# Side-chain changes in a nanobody against the Z-binding domain of an adenosine deaminase

The target was the Z-binding domain of human double-stranded RNA-specific adenosine deaminase: FLDMAEIKEKICDYLFNVSDSSALNLAKNIGLTKARDINAVLIDMERQGDVYRQGTTPPIWHLTD

The starting binder was a nanobody of 122 residues: QVQLVESGGGLVQPGGSLRLSCAASGRIAIIIKYFPLAWFRQAPGQGLEAVATISSSGGSTYYADSVKGRFTISRDNSKNTLYLQMNSLRAEDTAVYYCAALSYSTGTATYWGQGTLVTVSS

Co-folded model of the target and the binder:
Amino acid sequence: FLDMAEIKEKICDYLFNVSDSSALNLAKNIGLTKARDINAVLIDMERQGDVYRQGTTPPIWHLTD
Amino acid sequence: QVQLVESGGGLVQPGGSLRLSCAASGRIAIIIKYFPLAWFRQAPGQGLEAVATISSSGGSTYYADSVKGRFTISRDNSKNTLYLQMNSLRAEDTAVYYCAALSYSTGTATYWGQGTLVTVSS
Repeated sequence: FLDMAEIKEKICDYLFNVSDSSALNLAKNIGLTKARDINAVLIDMERQGDVYRQGTTPPIWHLTD
Repeated sequence: QVQLVESGGGLVQPGGSLRLSCAASGRIAIIIKYFPLAWFRQAPGQGLEAVATISSSGGSTYYADSVKGRFTISRDNSKNTLYLQMNSLRAEDTAVYYCAALSYSTGTATYWGQGTLVTVSS
């Protein structure tokens, strides 16, 4: 399993430098072969106020601010 | 365009102390708390040397053997700021000091500051 801190860093780097993104696209571009942990990480970051999601099909994640 | 800014450098006598700061601002300040951070240094005519690193949470630190026991890296994620406390300074510590944000997977720097000069001389 990738460390949660490493996953958060990679999510931030992608959203900051590339684009807002679905969880599936993030998992693909971060290089996760097991995407089950990315949703838990995104939800934790959302609870911290660092990302937010828009839409449902699929939800698109954004950096806050 | 540079959103990491070092400060606290200057001239100090051997045996003295300095505290360096690195402040993140602008868009990088939004994300910096999720990155491991590091201090690098470059003496005149030398390559870059990694001085110290600190994990994103601050829970893990690493030091070069040349500075271990004399320098302390720390961070304050509420202020998006990285610190280096430099004690018992020696002439060989003279260098430009850079802060950087690292990639966990590669260990290489993704974002850099402009540097602050530290001169240790009598």

The target site was mostly helical. It included acidic Glu6, Glu9 and Asp13, nonpolar Cys12, Phe16 and Met45, Leu63 on a strand, and Asp3, Asp50 and Asp65 in loops.

Numbering is sequential along each chain rather than by an antibody scheme, and CDR1 and CDR3 are the nanobody's first and third binding loops. Every structure was computed, and each outcome reflects a model's assessment of the interface rather than a measurement. The starting design, which had no reliable placement on the target, was the first baseline.

## Trial 1: Ser105Glu

Ser105 in CDR3, with no assignable contacts, became glutamate. Predicted binding was essentially unchanged, and the starting design remained the baseline. The nanobody still could not be placed, leaving no contacts to interpret.

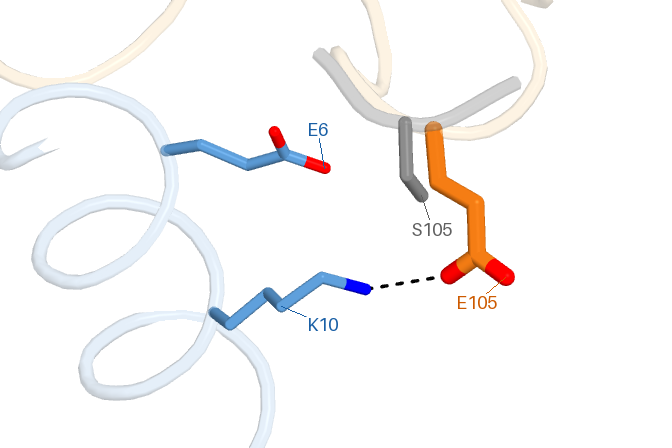
Ser105Glu is shown near target Glu6 and Lys10, with the old side chain gray, the new one orange and target residues blue. Throughout, dashed lines are the polar contacts of just the one model drawn; the text follows the consensus of the predictions, so the two can differ.

## Trial 2: Ile31Leu and Ser105Arg

Ile31 in CDR1 became leucine and Ser105 became arginine; neither had defined contacts beforehand. This variant was expected to be a stronger binder and became the baseline.

A defined pose emerged, with Leu31 against target Phe16. Arg105 lay against target Val18 and Asp13, forming a salt bridge with the latter. Positive charge plausibly suited the acidic surface, although the two changes could not be credited separately.

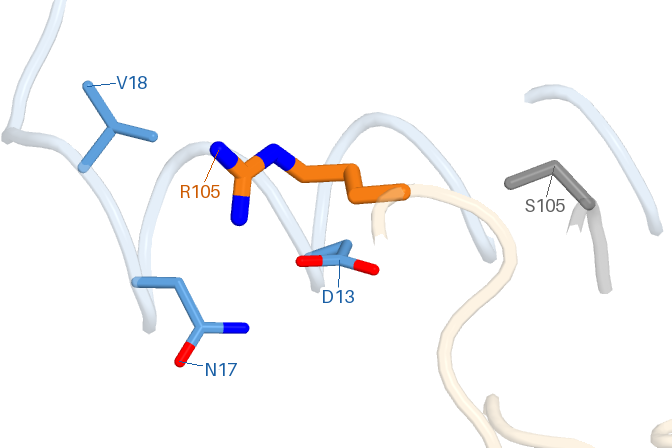
Ser105Arg is shown with target Asp13, Asn17 and Val18, the old binder superimposed on the new pose.

## Trial 3: Leu31Ile and Phe35His

Leu31, which touched target Phe16, reverted to isoleucine. Phe35 in CDR1, which rested on target Cys12 and Asp13, became histidine. The prediction was for a stronger binder, and both changes were carried forward alongside Arg105.

Ile31 reached target Cys12 and Phe16, while His35 met target Glu9 and hydrogen-bonded to Asp13. Unlike phenylalanine, histidine can donate a hydrogen bond to a carboxylate, which may have helped. The wider interface shifted too: binder Tyr104 engaged target Asp3, Glu6 and Glu9, while binder Tyr34, Pro36 and Ser103 gave up contacts.

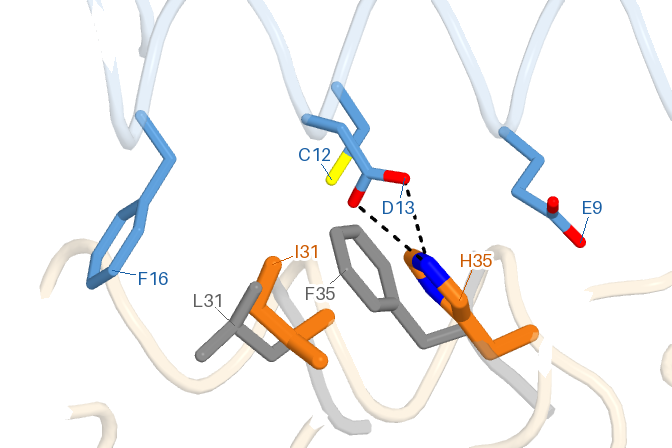
Phe35His and Leu31Ile are shown with target Glu9, Cys12, Asp13 and Phe16.

## Trial 4: Arg105Val

Arg105, by now in a salt bridge with target Glu6, became valine. Expected binding stayed about level, so the baseline stood.

Val105 leaned on target Lys10. The salt bridge and the hydrogen bond from binder Tyr104 to target Asp3 disappeared, but new contacts from binder Ile30, Tyr34 and Ser103 may have compensated.

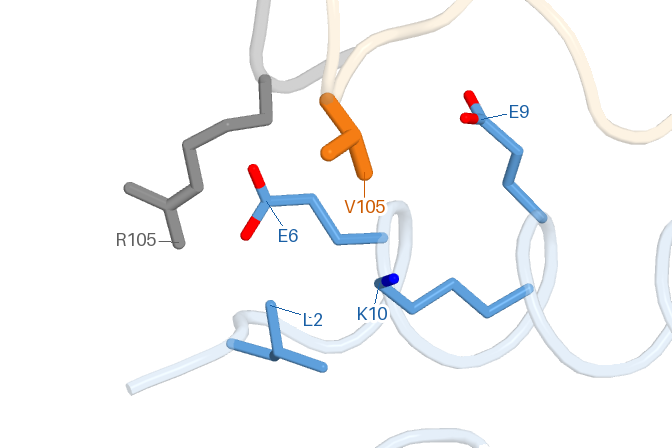
Arg105Val is shown with target Leu2, Glu6, Glu9 and Lys10.

## Trial 5: His35Asp and Ser103His

Aspartate replaced His35, the partner of target Glu9 and Asp13, and histidine replaced Ser103 in CDR3, which only grazed target Glu9. A far weaker binder was predicted, and neither change was kept.

The nanobody no longer had a dependable pose. Repulsion between Asp35 and the target's carboxylates was a likely cause, though the larger side chain at position 103 could also have contributed.

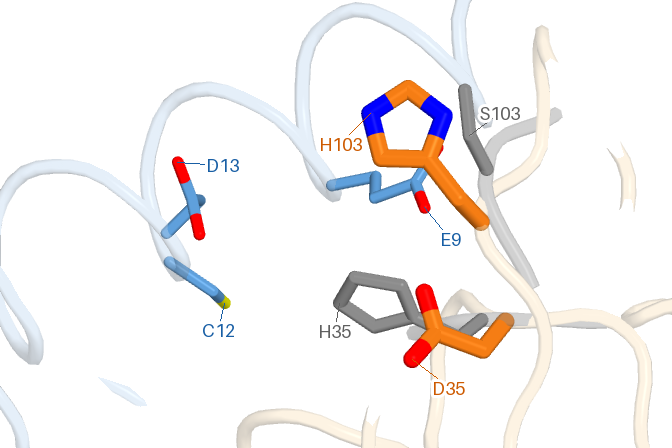
His35Asp and Ser103His are shown with target Glu9, Cys12 and Asp13.

## Trial 6: Ser103Arg and Arg105Tyr

Ser103, at the fringe of target Glu9, became arginine, while Arg105, paired with target Glu6, became tyrosine. The result was expected to be a weaker binder and was set aside.

Arg103 formed a salt bridge with target Asp13. Tyr105 lay against target Leu2, Glu6 and Lys10 and hydrogen-bonded to Glu6. However, binder His35 and Tyr104 lost their hydrogen bonds to target Asp13 and Asp3, respectively. Arg103 may have competed with His35 for the same carboxylate.

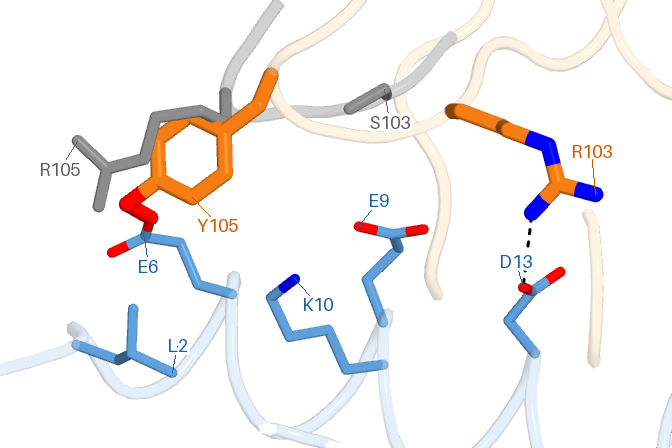
Arg105Tyr and Ser103Arg are shown with target Leu2, Glu6, Glu9, Lys10 and Asp13.

## Trial 7: Arg105His

Histidine took the place of Arg105, the salt-bridge partner of target Glu6. The baseline held, as this was expected to be a slightly weaker binder.

His105 hydrogen-bonded to target Glu6 and Lys10. Among shifts elsewhere, binder Ile28 left target Phe16, and binder Tyr111 lost its hydrogen bond to target Asp13. Such losses may have outweighed the new contacts.

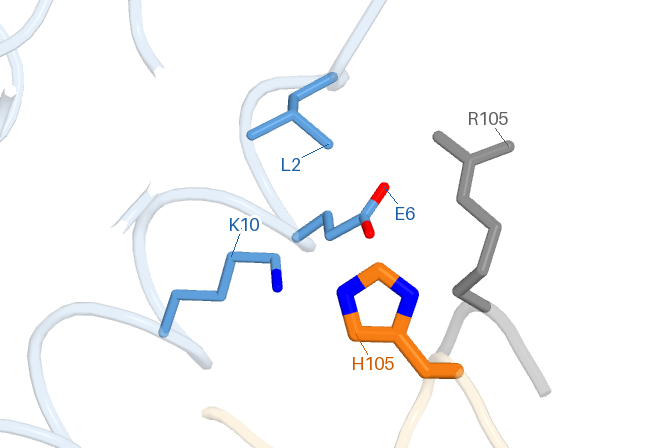
Arg105His is shown with target Leu2, Glu6 and Lys10.

## Trial 8: Ile28Phe

Ile28 in CDR1, which sat against target Phe16, became phenylalanine. This single change was expected to give a stronger binder, and it joined His35 and Arg105 in the baseline.

Phe28 touched the same target residue, so no new partner explained the gain. A broad aromatic ring may simply have covered target Phe16 better than a branched aliphatic chain.

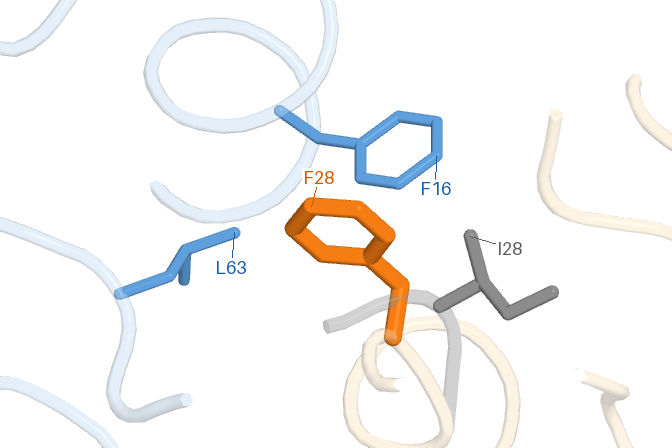
Ile28Phe is shown with target Phe16 and Leu63.

## Trial 9: Phe28Met and Arg105Ser

Phe28, on target Phe16, became methionine, and Arg105, bridging to target Glu6, became serine. Predicted binding was comparable, and the baseline was retained.

Met28 kept the contact with target Phe16, whereas Ser105 merely brushed target Glu6, Glu9 and Lys10. Flexible, nonpolar methionine often fits well against rings, so position 28 may not have needed an aromatic residue.

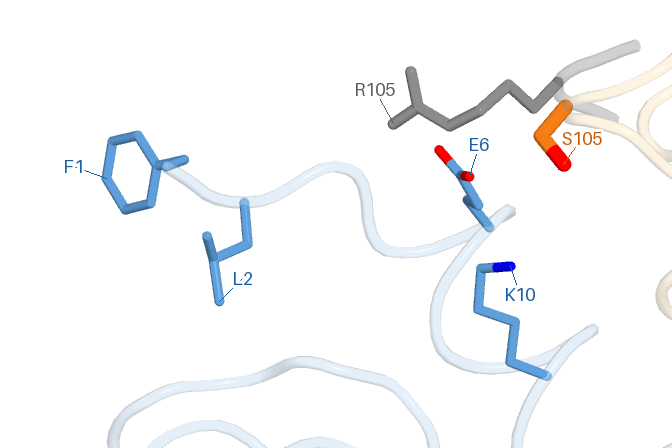
Arg105Ser is shown with target Phe1, Leu2, Glu6 and Lys10.

## Trial 10: Phe28Glu and His35Phe

Glutamate replaced Phe28 beside target Phe16, and His35, hydrogen-bonded to target Asp13, reverted to phenylalanine. The pair was expected to make a weaker binder and was dropped.

Glu28 still touched target Phe16, placing a charge against a nonpolar ring. Phe35 covered target Glu9, Cys12 and Asp13 without a hydrogen bond. Either mismatch could have mattered, as could the separation of binder Ile31 from target Phe16.

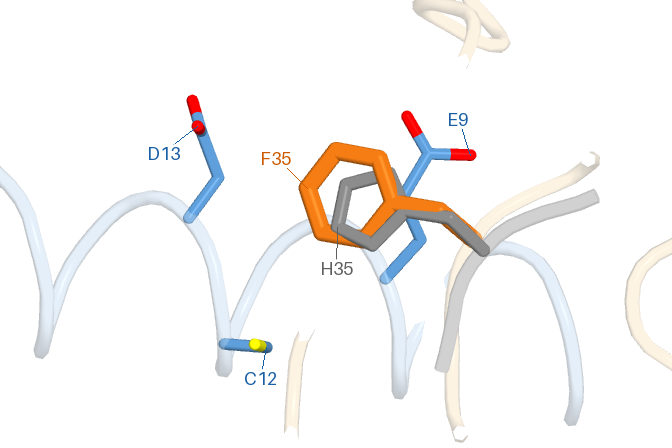
His35Phe is shown with target Glu9, Cys12 and Asp13.

## Trial 11: Ile30Phe and Tyr34Lys

In CDR1, Ile30 became phenylalanine and Tyr34 became lysine. Ile30 had touched target Asp50, Leu63 and Thr64, while Tyr34 had lain against target Lys8, Met45 and Asp50, hydrogen-bonding to Asp50. The variant was expected to be a much weaker binder and was not adopted.

No trustworthy pose remained. Phe30 may have been too bulky, or Lys34 may have sacrificed ring packing while bringing positive charge near target Lys8.

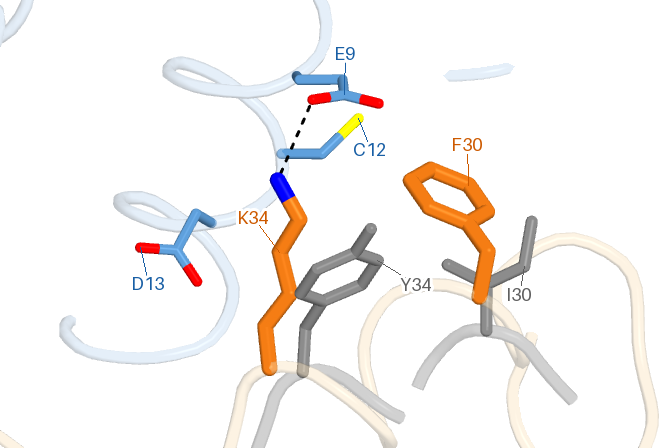
Tyr34Lys and Ile30Phe are shown with target Glu9, Cys12 and Asp13, the old binder superimposed on the new pose.

## Trial 12: Tyr34His and Leu102Gly

Tyr34, set among target Lys8, Met45 and Asp50, became histidine. Leu102 in CDR3, in marginal contact with target Glu9, became glycine. A far weaker binder was expected, leaving the baseline unchanged.

His34 kept the hydrogen bond to target Asp50 and touched Lys8 and Cys12, but not Met45. Gly102 still only skimmed target Glu9, and binder Tyr104 lost its hydrogen bonds to target Asp3 and Glu9. The smaller ring may have filled its space poorly, or glycine may have loosened CDR3.

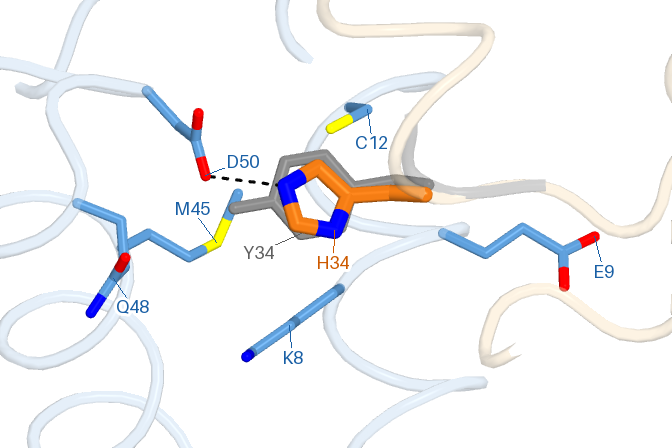
Tyr34His is shown with target Lys8, Glu9, Cys12, Met45, Gln48 and Asp50.

## Trial 13: His35Phe and Arg105Ser

His35 and Arg105, the polar partners of target Asp13 and Glu6, became phenylalanine and serine, respectively. This design was expected to be a slightly weaker binder and was not kept.

Phe35 rested on target Glu9 and Cys12, and Ser105 made no lasting contact. As in trial 10, binder Ile31 parted from target Phe16. This trial alone could not show which change was responsible.

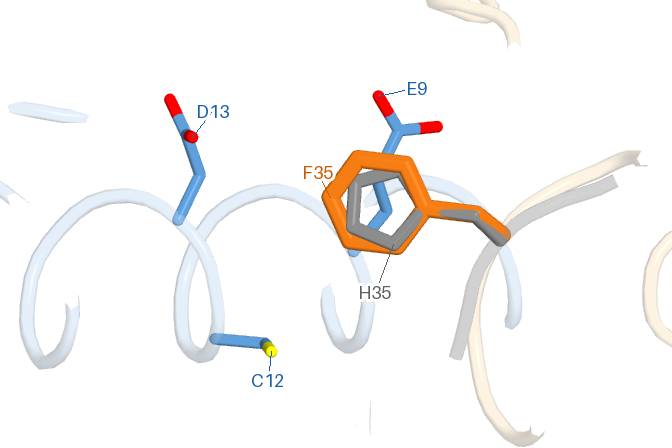
His35Phe is shown beside target Glu9, Cys12 and Asp13.

## Trial 14: Arg105Ser

Arg105, paired with target Glu6, became serine with no accompanying change. The variant was expected to bind about as strongly as the baseline, which stayed in place.

Ser105 scarcely reached target Glu6 and Lys10, and binder Arg27 gained a salt bridge with target Asp20. The bridge to target Glu6 thus appeared dispensable, pointing to His35Phe as the source of the small loss in trial 13.

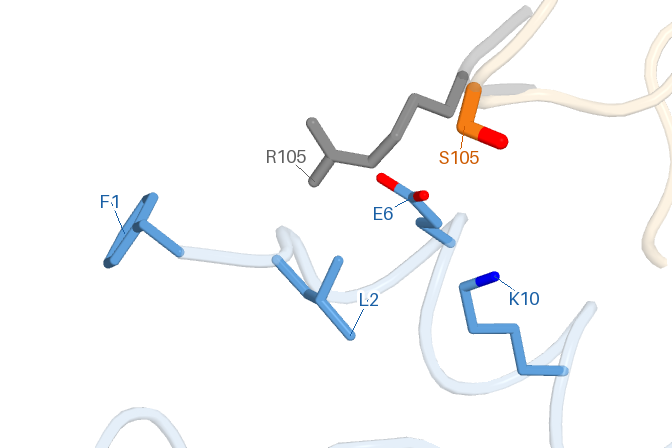
Arg105Ser is shown beside target Phe1, Leu2, Glu6 and Lys10.

## The final design: Ile28Phe, Phe35His and Ser105Arg

The best design overall came from trial 8: QVQLVESGGGLVQPGGSLRLSCAASGRFAIIIKYHPLAWFRQAPGQGLEAVATISSSGGSTYYADSVKGRFTISRDNSKNTLYLQMNSLRAEDTAVYYCAALSYRTGTATYWGQGTLVTVSS

It was expected to be a far stronger binder than the starting nanobody, although its interface was predicted with only moderate confidence.

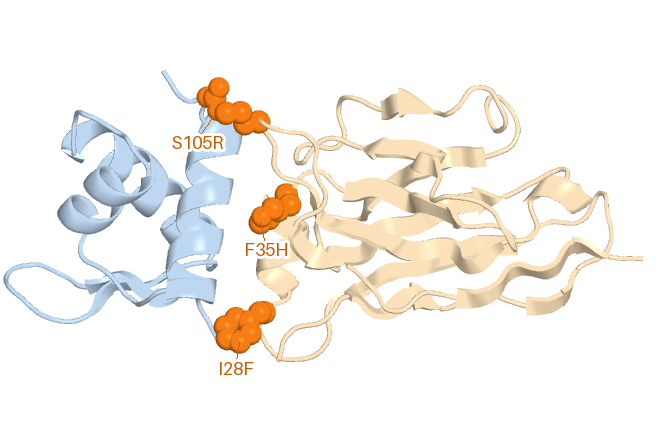
The final complex is shown with the target pale blue, the binder pale orange and the side chains that differ from the start as orange spheres.

The predictions favored nonpolar cover for target Phe16, supplied by binder Val2, Phe28, Ile31 and Tyr111. At position 28, phenylalanine outperformed isoleucine, and methionine appeared to be an acceptable substitute. The target's acidic residues seemed to suit hydrogen-bond donors, with binder His35 and Tyr111 meeting target Asp13 and binder Tyr104 meeting target Asp3 and Glu9. Binder Ile30, Lys33 and Tyr34 gathered around target Asp50, and binder Arg27 paired with target Asp65.

Once the pose was established, binder position 105 was fairly tolerant, with valine or serine doing about as well as arginine. The predictions disfavored designs with acidic residues at binder positions 28 or 35, bulky residues at 103, or the replacements tried at 30, 34 and 102. Each of those changes was tested with another, so their individual costs remained uncertain.